Mutating a nanobody against a glutathione-dependent formaldehyde-activating enzyme family protein

The starting design was a nanobody (VHH) modelled against a loop-rich surface of its target, a glutathione-dependent formaldehyde-activating enzyme family protein from Pseudomonadota. All structures were computer models, and the effects on binding were predicted from them rather than measured.

Target sequence: MSDTHFEGGCLCGAVRYRATSAPLRGVICHCGLCRRHSGAPALAFVHFPADAFAWLASPPSWYRSSEYAERGFCGVCGSTIGMRESVLADRVQVCIGSLDEPERVGIDDHVWTGSQLPWFEVADALPRFSRSSTAVPSKA

Starting nanobody, numbered sequentially rather than by an antibody scheme: QLQLVESGGGLVQAGGSLRLSCTASGSPVRAGWFRQGPGKEREFVAYIVLDFGRTYYADSVKGRFTISRDNAKNTLYLQMNSLKSEDTAVYYCAARESYYSSKLVWGKGTRVTVSS

In silico complex, binder last:
């Protein structure tokens, strides 16, 4: 049986979580909002099914960054924790860097590469989407 | 070792259809198709998250191409409809063996030529 148990949290321990499923998707987002929220050149997320995910301690604080998205962080230490989107209610998105063992998840694709910093190159042949890979409720 | 064998390439007229197959010798977690046209860089076409069935498509093929799988035959398909001359390329099957590695394993490719 492959290990499908994952845990993670913030720097200070106030936010903790557990997932008990294989990852749905690993993704590097190159958009400007992810850069500003994290302070990093890009932000890597892993998705887990919502029905296989639990906050073990305090959930993160949420900042509504748009009509469709909230960005999660620890209200005590400021750690970037994740994101949730109203159109993706069937999953929870956490930052790969918040996992206790981040090396246990890989990347499937890149989104928002149209906003990718020109000096930030990732050496892989994975799929690239110039914008979101999911439908946006506004016209495409 | 994961091995991928593509088939189904050939010559087809514009507006026609073609179905590509990719048979795997292992149990990948993700599988998909890339293509490389004359004088172009290899580009993403479609992929499927095999354990959950989610599919993703490049904008240039949405609505015309459909990726699917047959788990019993360990085979990935690409149904290509409404083909255009711009779809002329060598089509490669690619797959990931595990959740913790981003490395792609590649097939040898199958050539598709769309004549106008």
């Amino acid at each position: 049986m492959s290990d499908t148990h994952f845990e993670g949290g913030c720097l200070c321990g106030a936010v903790r979580y557990r997932a008990t499923s294989a990852p749905l998707r690993g993704v590097i987002c190159h958009c400007g909002l992810c850069r500003r929220h994290s302070g990093a050149p890009a932000l890597a997320f892993v998705h887990f099914p919502a029905d296989a995910f639990a906050w073990l301690a305090s959930p993160p604080s949420w900042y509504r960054s748009s009509e469709y998205a909230e960005r999660g962080f620890c209200g005590v230490c400021g750690s970037t924790i994740g994101m949730r989107e109203s159109v993706l209610a069937d999953r929870v998105q956490v930052c790969i860097g918040s996992l206790d063992e981040p090396e246990r998840v890989g990347i499937d694709d890149h989104v928002w590469t149209g906003s990718q910093l020109p000096w930030f190159e990732v050496a892989d042949a994975l799929p690239r989407f110039s914008r979101s890979s999911t439908a946006v409720p506004s016209k495409a | 070792q994961l091995q991928l064998v593509e088939s189904g390439g050939g010559l087809v007229q514009a507006g026609g259809s073609l179905r590509l197959s990719c048979t795997a010798s292992g149990s990948p977690v993700r599988a998909g198709w890339f293509r490389q046209g004359p004088g172009k860089e290899r580009e993403f076409v479609a992929y499927i998250v095999l354990d959950f069935g989610r599919t993703y498509y490049a904008d240039s093929v949405k609505g015309r191409f459909t990726i699917s799988r047959d788990n019993a035959k360990n085979t990935l398909y690409l149904q290509m409809n409404s083909l255009k001359s711009e779809d002329t390329a060598v089509y490669y099957c690619a797959a990931r063996e595990s959740y913790y590695s981003s490395k792609l394993v590649w097939g040898k490719g199958t050539r598709v030529t769309v004549s106008s």

Binder Arg30 and Arg96 formed salt bridges with target Asp108, while binder Tyr47 hydrogen-bonded to target Asp109. Binder Arg30, Arg96, Tyr99 and Ser102 also made hydrogen bonds to the target backbone. The nanobody's Phe34, Phe44 and Leu104 covered a nonpolar target patch of Ala125, Leu126, Pro127 and Phe129. Elsewhere, binder Phe52 rested on target Ala22 and Leu24, binder Tyr56 on target Arg25, and binder Tyr100 on target Arg104. Each trial introduced mutations into the best nanobody so far, called the parent.

1. Tyr47Phe with Val49Glu weakened predicted binding, and the starting design remained the parent. Phe47 kept a ring against target Asp109 and Pro127 and reached Phe129, but had no hydroxyl to bond with Asp109. Glu49 formed a salt bridge with target Arg91, whereas valine had only grazed target Leu24. The new ion pair may have been too little to repay the lost hydrogen bond, although neither mutation was tested alone.

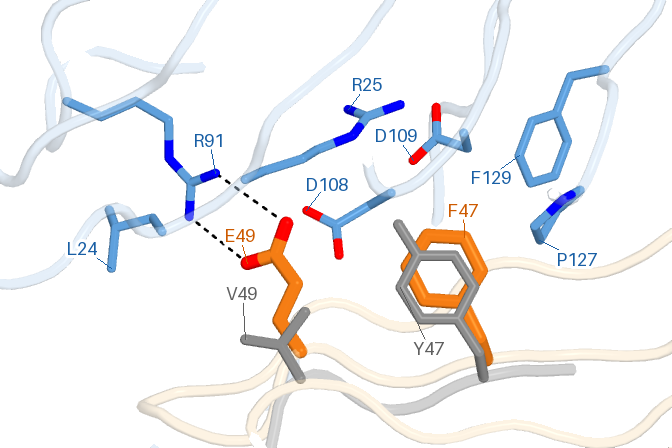
Tyr47Phe and Val49Glu near target Arg91, Asp109 and Pro127, with old side chains in gray, new ones in orange and target residues in blue. Only one of the repeated predictions is pictured each time, with dashes for its possible hydrogen bonds; the text counts only contacts that most of the models share.

2. Tyr47His and Tyr56Asn made predicted binding much weaker and were discarded. The variant could not be placed reliably on the target, so its contacts were unknown. In the parent, Tyr47 had lain against target Asp108, Asp109 and Pro127, and Tyr56 against target Arg25. The shorter replacements plausibly could not span the same distances.

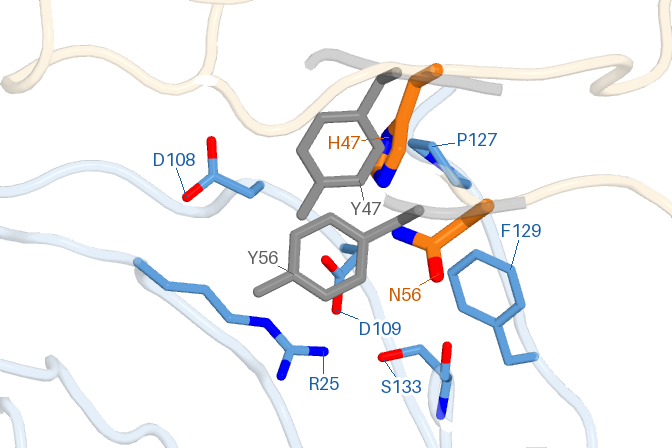
Tyr47His and Tyr56Asn with target Arg25, Asp108, Asp109 and Pro127.

3. With Phe52Tyr and Arg96Gly, predicted binding was far weaker, and the parent stood. No dependable binding arrangement emerged. Tyrosine preserved the ring that had touched target Ala22 and Leu24, but glycine could reproduce neither arginine's salt bridge to target Asp108 nor its reach to the Ile107 backbone. That loss seemed the likelier cause.

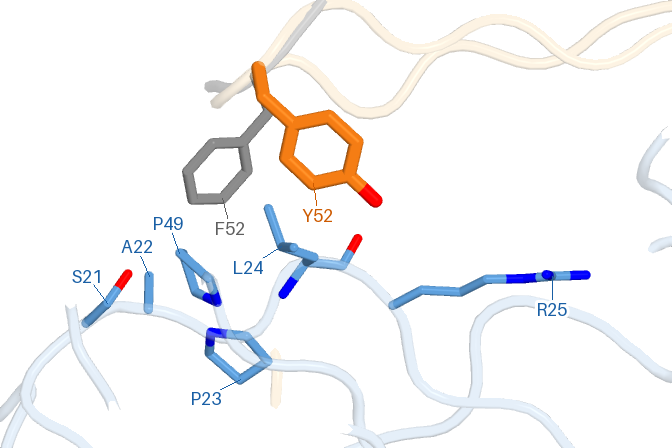
Phe52Tyr, laid onto the parent's pose, beside target Ala22, Leu24 and Pro49.

4. Tyr99Glu and Ser101Phe greatly weakened predicted binding and were dropped. Tyr99 had packed against target Ala22 and Pro23, with its backbone bonded to that of target Gly106, which Ser101 only brushed. The variant's position was uncertain, but exchanging a packed ring for a charge and adding bulk nearby could each have disturbed this binder loop.

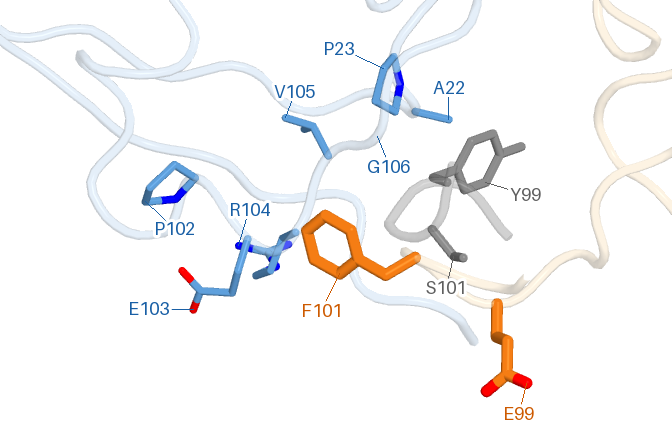
Tyr99Glu and Ser101Phe, superimposed on the parent's pose, with target Ala22, Pro23 and Gly106.

5. Asp51Ser with Leu104Val gave much weaker predicted binding, leaving the parent in place. Asp51 had scarcely met target Ala22, whereas Leu104 had rested on target Ala125 and Leu126. The shorter valine may have fitted that nonpolar patch poorly, though there was no trustworthy model of the complex to show it.

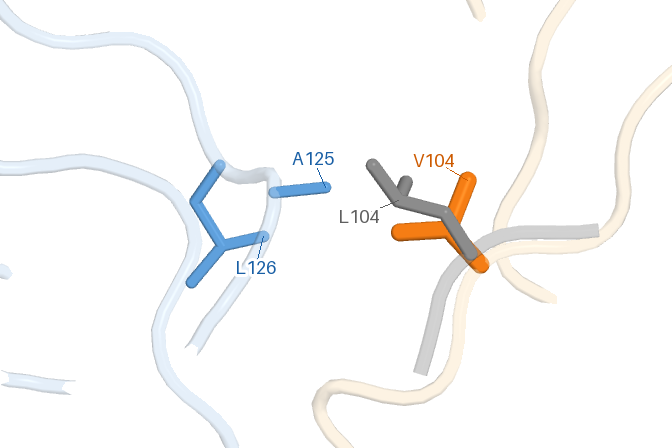
Leu104Val beside target Ala125 and Leu126.

6. Phe52Ile and Ser102Leu also left predicted binding far weaker and were not kept. The pair removed the ring lying on target Ala22 and Leu24 and the small polar residue bonded to the backbone of target Ile107. Either loss might have mattered, and the variant's orientation was too uncertain to distinguish them.

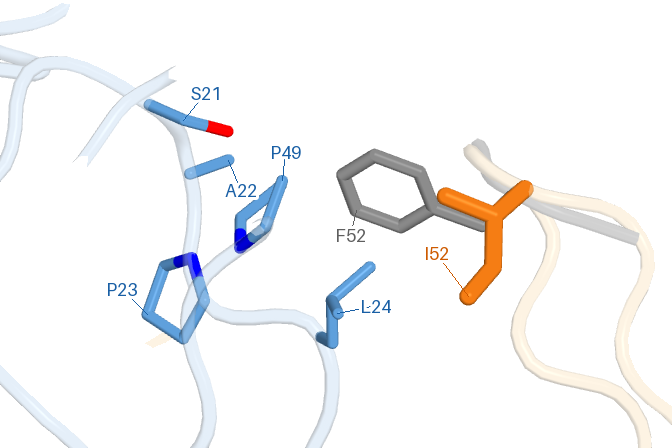
Phe52Ile, overlaid on the parent's pose, near target Ala22, Leu24 and Pro49.

7. Phe52Tyr with Tyr100Arg made predicted binding much stronger, and this variant became the parent. Tyr52 retained the packing on target Ala22 and Leu24, extended it to Pro49 and hydrogen-bonded to the Ala22 backbone. Arg100 stayed against target Arg104, despite their like charges, and formed a salt bridge with target Asp3. Binder Tyr99 also reached Asp3, while binder Arg96 lost its bond to target Ile107. The gain could not be assigned to one mutation or contact.

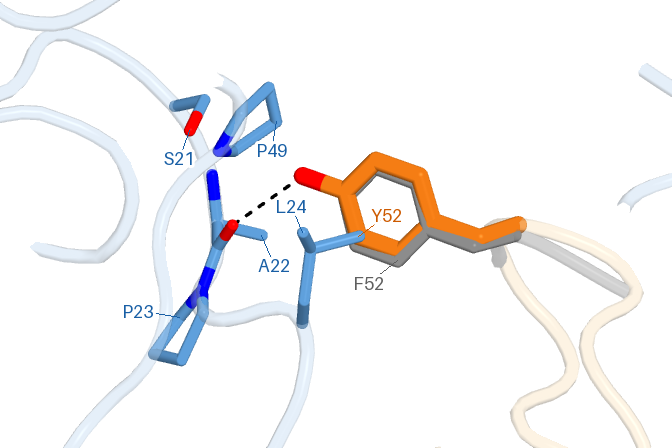
Phe52Tyr among target Ala22, Pro23, Leu24 and Pro49.

8. Tyr47Lys and Tyr56Ser sharply weakened predicted binding and were set aside. Lysine might have seemed suited to target Asp108 and Asp109, yet the variant found no convincing placement. A positive charge apparently could not make up for removing both rings, including that of Tyr56, which in this parent lay on target Arg25, Thr134 and Ala135.

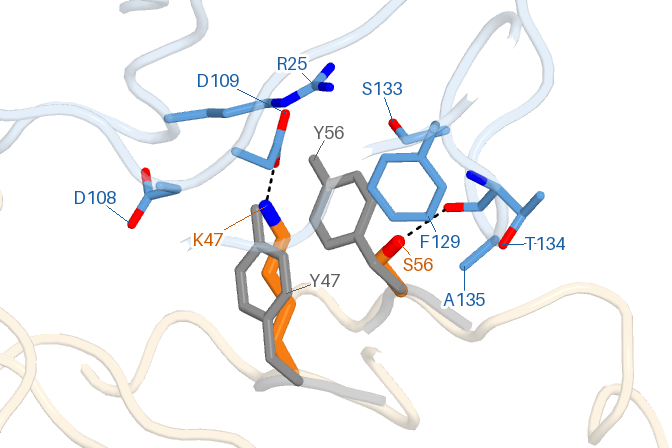
Tyr47Lys and Tyr56Ser with target Arg25, Asp108, Asp109 and Ala135.

9. Arg96Lys and Ser101Thr strengthened predicted binding, and both were carried forward. Lys96 gave up arginine's packing on target Gly106, kept the salt bridge to Asp108 and restored the hydrogen bond to the Ile107 backbone. Thr101 only skimmed target Gly106 and Ile107, where serine had made no lasting contact. Binder Tyr99 gained a bond to the backbone of target Asp3 and packing on Phe6, suggesting that the loop as a whole had settled more closely.

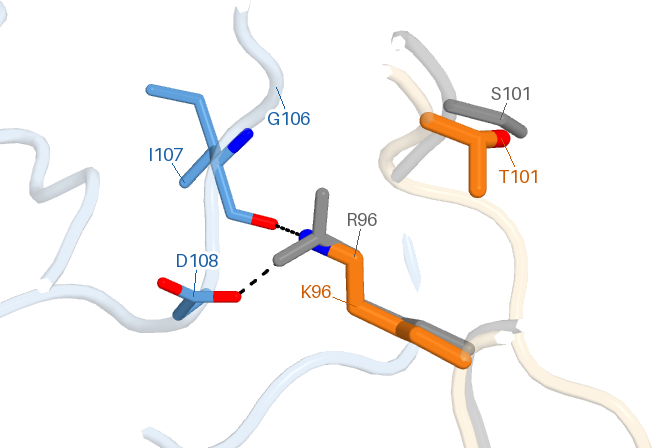
Arg96Lys and Ser101Thr alongside target Gly106, Ile107 and Asp108.

10. After Arg54Tyr and Leu104Phe, predicted binding was much weaker, so the parent was retained. Tyr54 replaced a like-charge approach to target Arg91 with hydrogen bonds to Asp90 and Arg91 and packing on Leu24, Ala135 and Pro137. Phe104 touched target Leu126 and Pro127 instead of Ala125 and Leu126. These contacts did not explain the decline. However, binder Tyr47 switched its hydrogen bond from target Asp109 to Asp108, a possible sign that the bulkier residues had shifted the interface.

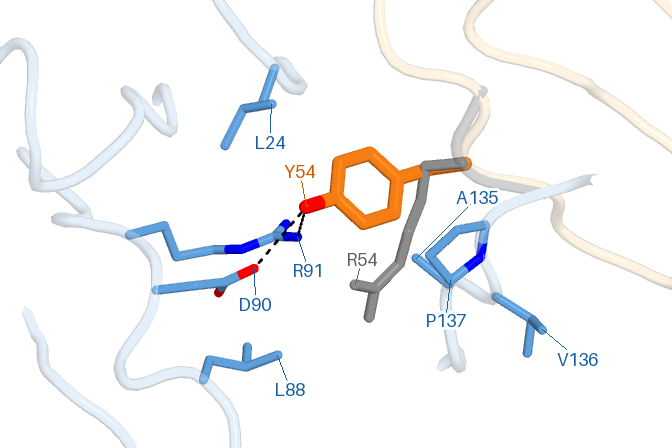
Arg54Tyr amid target Leu24, Asp90, Arg91, Ala135 and Pro137.

11. Val49Asn with Arg54Leu produced stronger predicted binding and supplied the next parent. Asn49 turned valine's marginal contact with target Leu24 into a hydrogen bond to its backbone. Leu54 packed against target Ala135 and removed the positive charge near target Arg91. Both the added bond and the relief of repulsion could have contributed.

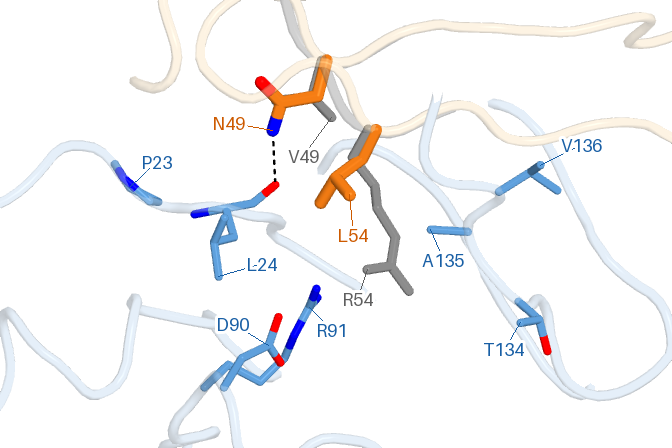
Arg54Leu and Val49Asn near target Leu24, Arg91 and Ala135.

12. Leu54Arg and Ser102Ala weakened predicted binding and were not adopted. Arg54 exchanged packing on target Ala135 for packing on Leu24 and a salt bridge with Asp90, but again approached the positive Arg91. Ala102 lost serine's hydrogen bond to the backbone of target Ile107. The repulsion, the missing bond or both presumably outweighed the salt bridge.

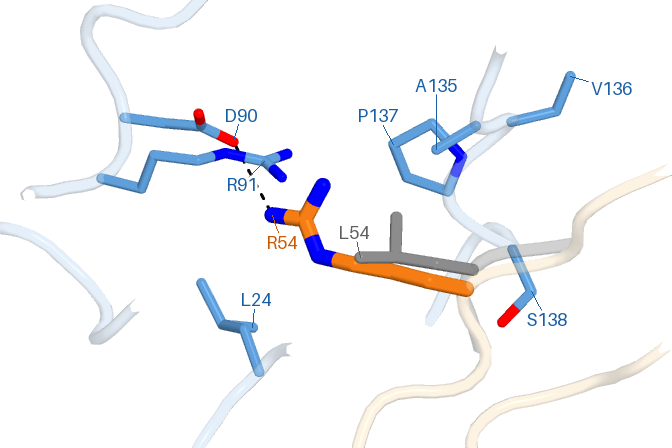
Leu54Arg with target Leu24, Asp90, Arg91 and Ala135.

13. Arg30Met and Tyr56Trp left predicted binding about the same, and the parent stayed. Met30 still touched target Asp108 but lost the salt bridge and the bonds to the backbone of target Pro23 and Leu24. Trp56 kept target Arg25 and Ala135 while trading Thr134 for Phe129 and Ser133. Binder Tyr99 lost its hold on target Asp3 and Phe6. Either the larger ring offset these losses, or Arg30 mattered less than its contacts implied.

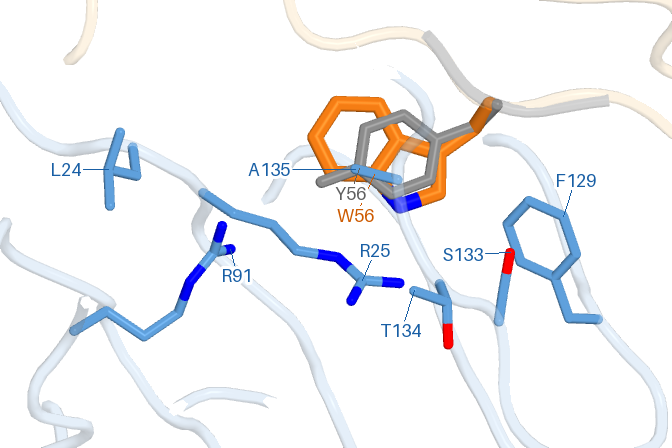
Tyr56Trp beside target Arg25, Phe129, Ser133 and Ala135.

14. With Tyr52Phe and Arg100Ala, predicted binding was essentially unchanged, and neither mutation was kept. Phe52 lost the bond to the backbone of target Ala22 but preserved the ring's packing. Ala100 still touched target Arg104, now without repulsion. The effects may have cancelled, or the gain in trial 7 may have owed more to removing Tyr100 than to adding a hydroxyl or a charge.

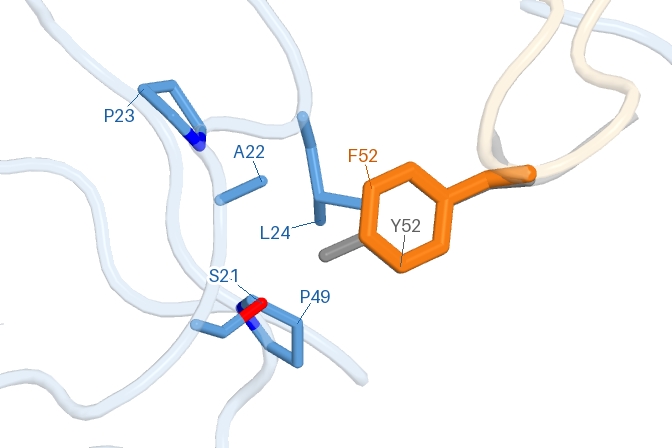
Tyr52Phe next to target Ala22, Leu24 and Pro49.

15. Tyr47Phe and Lys96Arg led to far weaker predicted binding and were rejected. Phe47 lay on target Asp108, having lost Pro127 and the hydrogen bond to Asp109. Arg96 kept its salt bridge but not the bond to the backbone of target Ile107, and binder Tyr99 lost the contacts gained in trial 9. Chemically conservative exchanges thus appeared costly where hydrogen bonds depended on a precise fit.

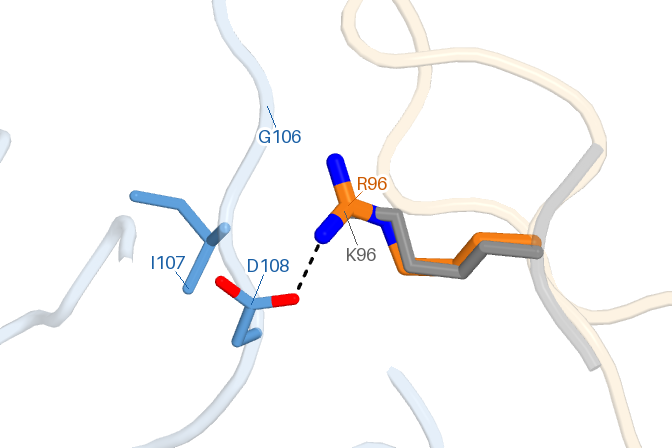
Lys96Arg with target Gly106, Ile107 and Asp108.

16. Tyr47Asn with Ser102Gly made predicted binding much weaker, and the parent was kept. Asn47 hardly reached target Pro127 and made no bond to Asp109, while Gly102 lost the bond to the backbone of target Ile107. Polarity alone seemed insufficient at position 47, although the loss of serine may have shared the blame.

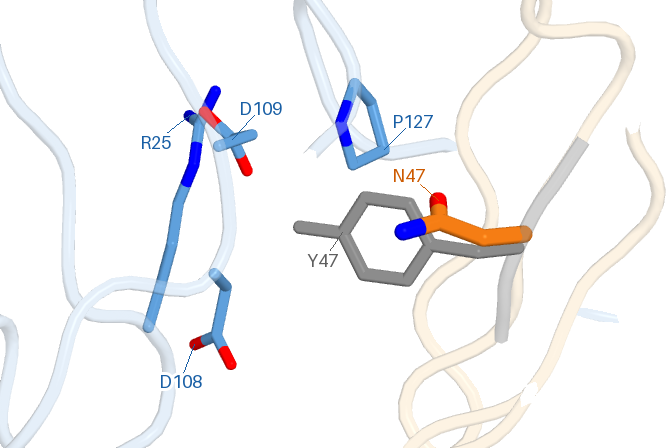
Tyr47Asn near target Asp108, Asp109 and Pro127.

The best design was the variant from trial 11, with much stronger predicted binding than the start and a confidently modelled interface. It carried Val49Asn, Phe52Tyr, Arg54Leu, Arg96Lys, Tyr100Arg and Ser101Thr.

Final sequence: QLQLVESGGGLVQAGGSLRLSCTASGSPVRAGWFRQGPGKEREFVAYINLDYGLTYYADSVKGRFTISRDNAKNTLYLQMNSLKSEDTAVYYCAAKESYRTSKLVWGKGTRVTVSS

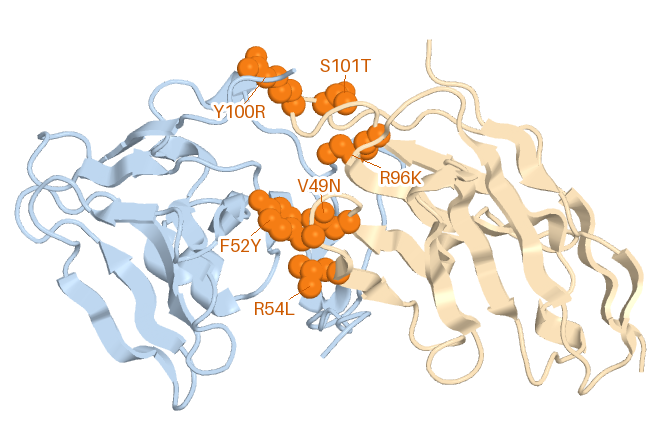
The final complex, with the target in pale blue, the binder in pale orange and side chains that differ from the start as orange spheres.

Because the mutations came in pairs, preferences at single positions remained inferences. The predictions favored a binder that met the target's Ile107 to Asp109 segment with well-placed polar groups: tyrosine at 47 for Asp109, lysine at 96 for Asp108 and the Ile107 backbone, and serine at 102 for that same backbone. Along target Ala22 to Leu24, they favored aromatic rings at binder positions 52 and 99 and asparagine at 49. An aromatic residue at 56 and leucine at 54 suited the surface around target Ala135, while binder Phe34 and Phe44, never varied, joined Leu104 on the nonpolar patch. Binder positions 30 and 100 appeared more tolerant. The predictions argued against replacing the nanobody's Tyr47 or Ser102, removing its rings at 52, 56 or 99, resizing its Leu104, or returning a positive charge to position 54 beside target Arg91.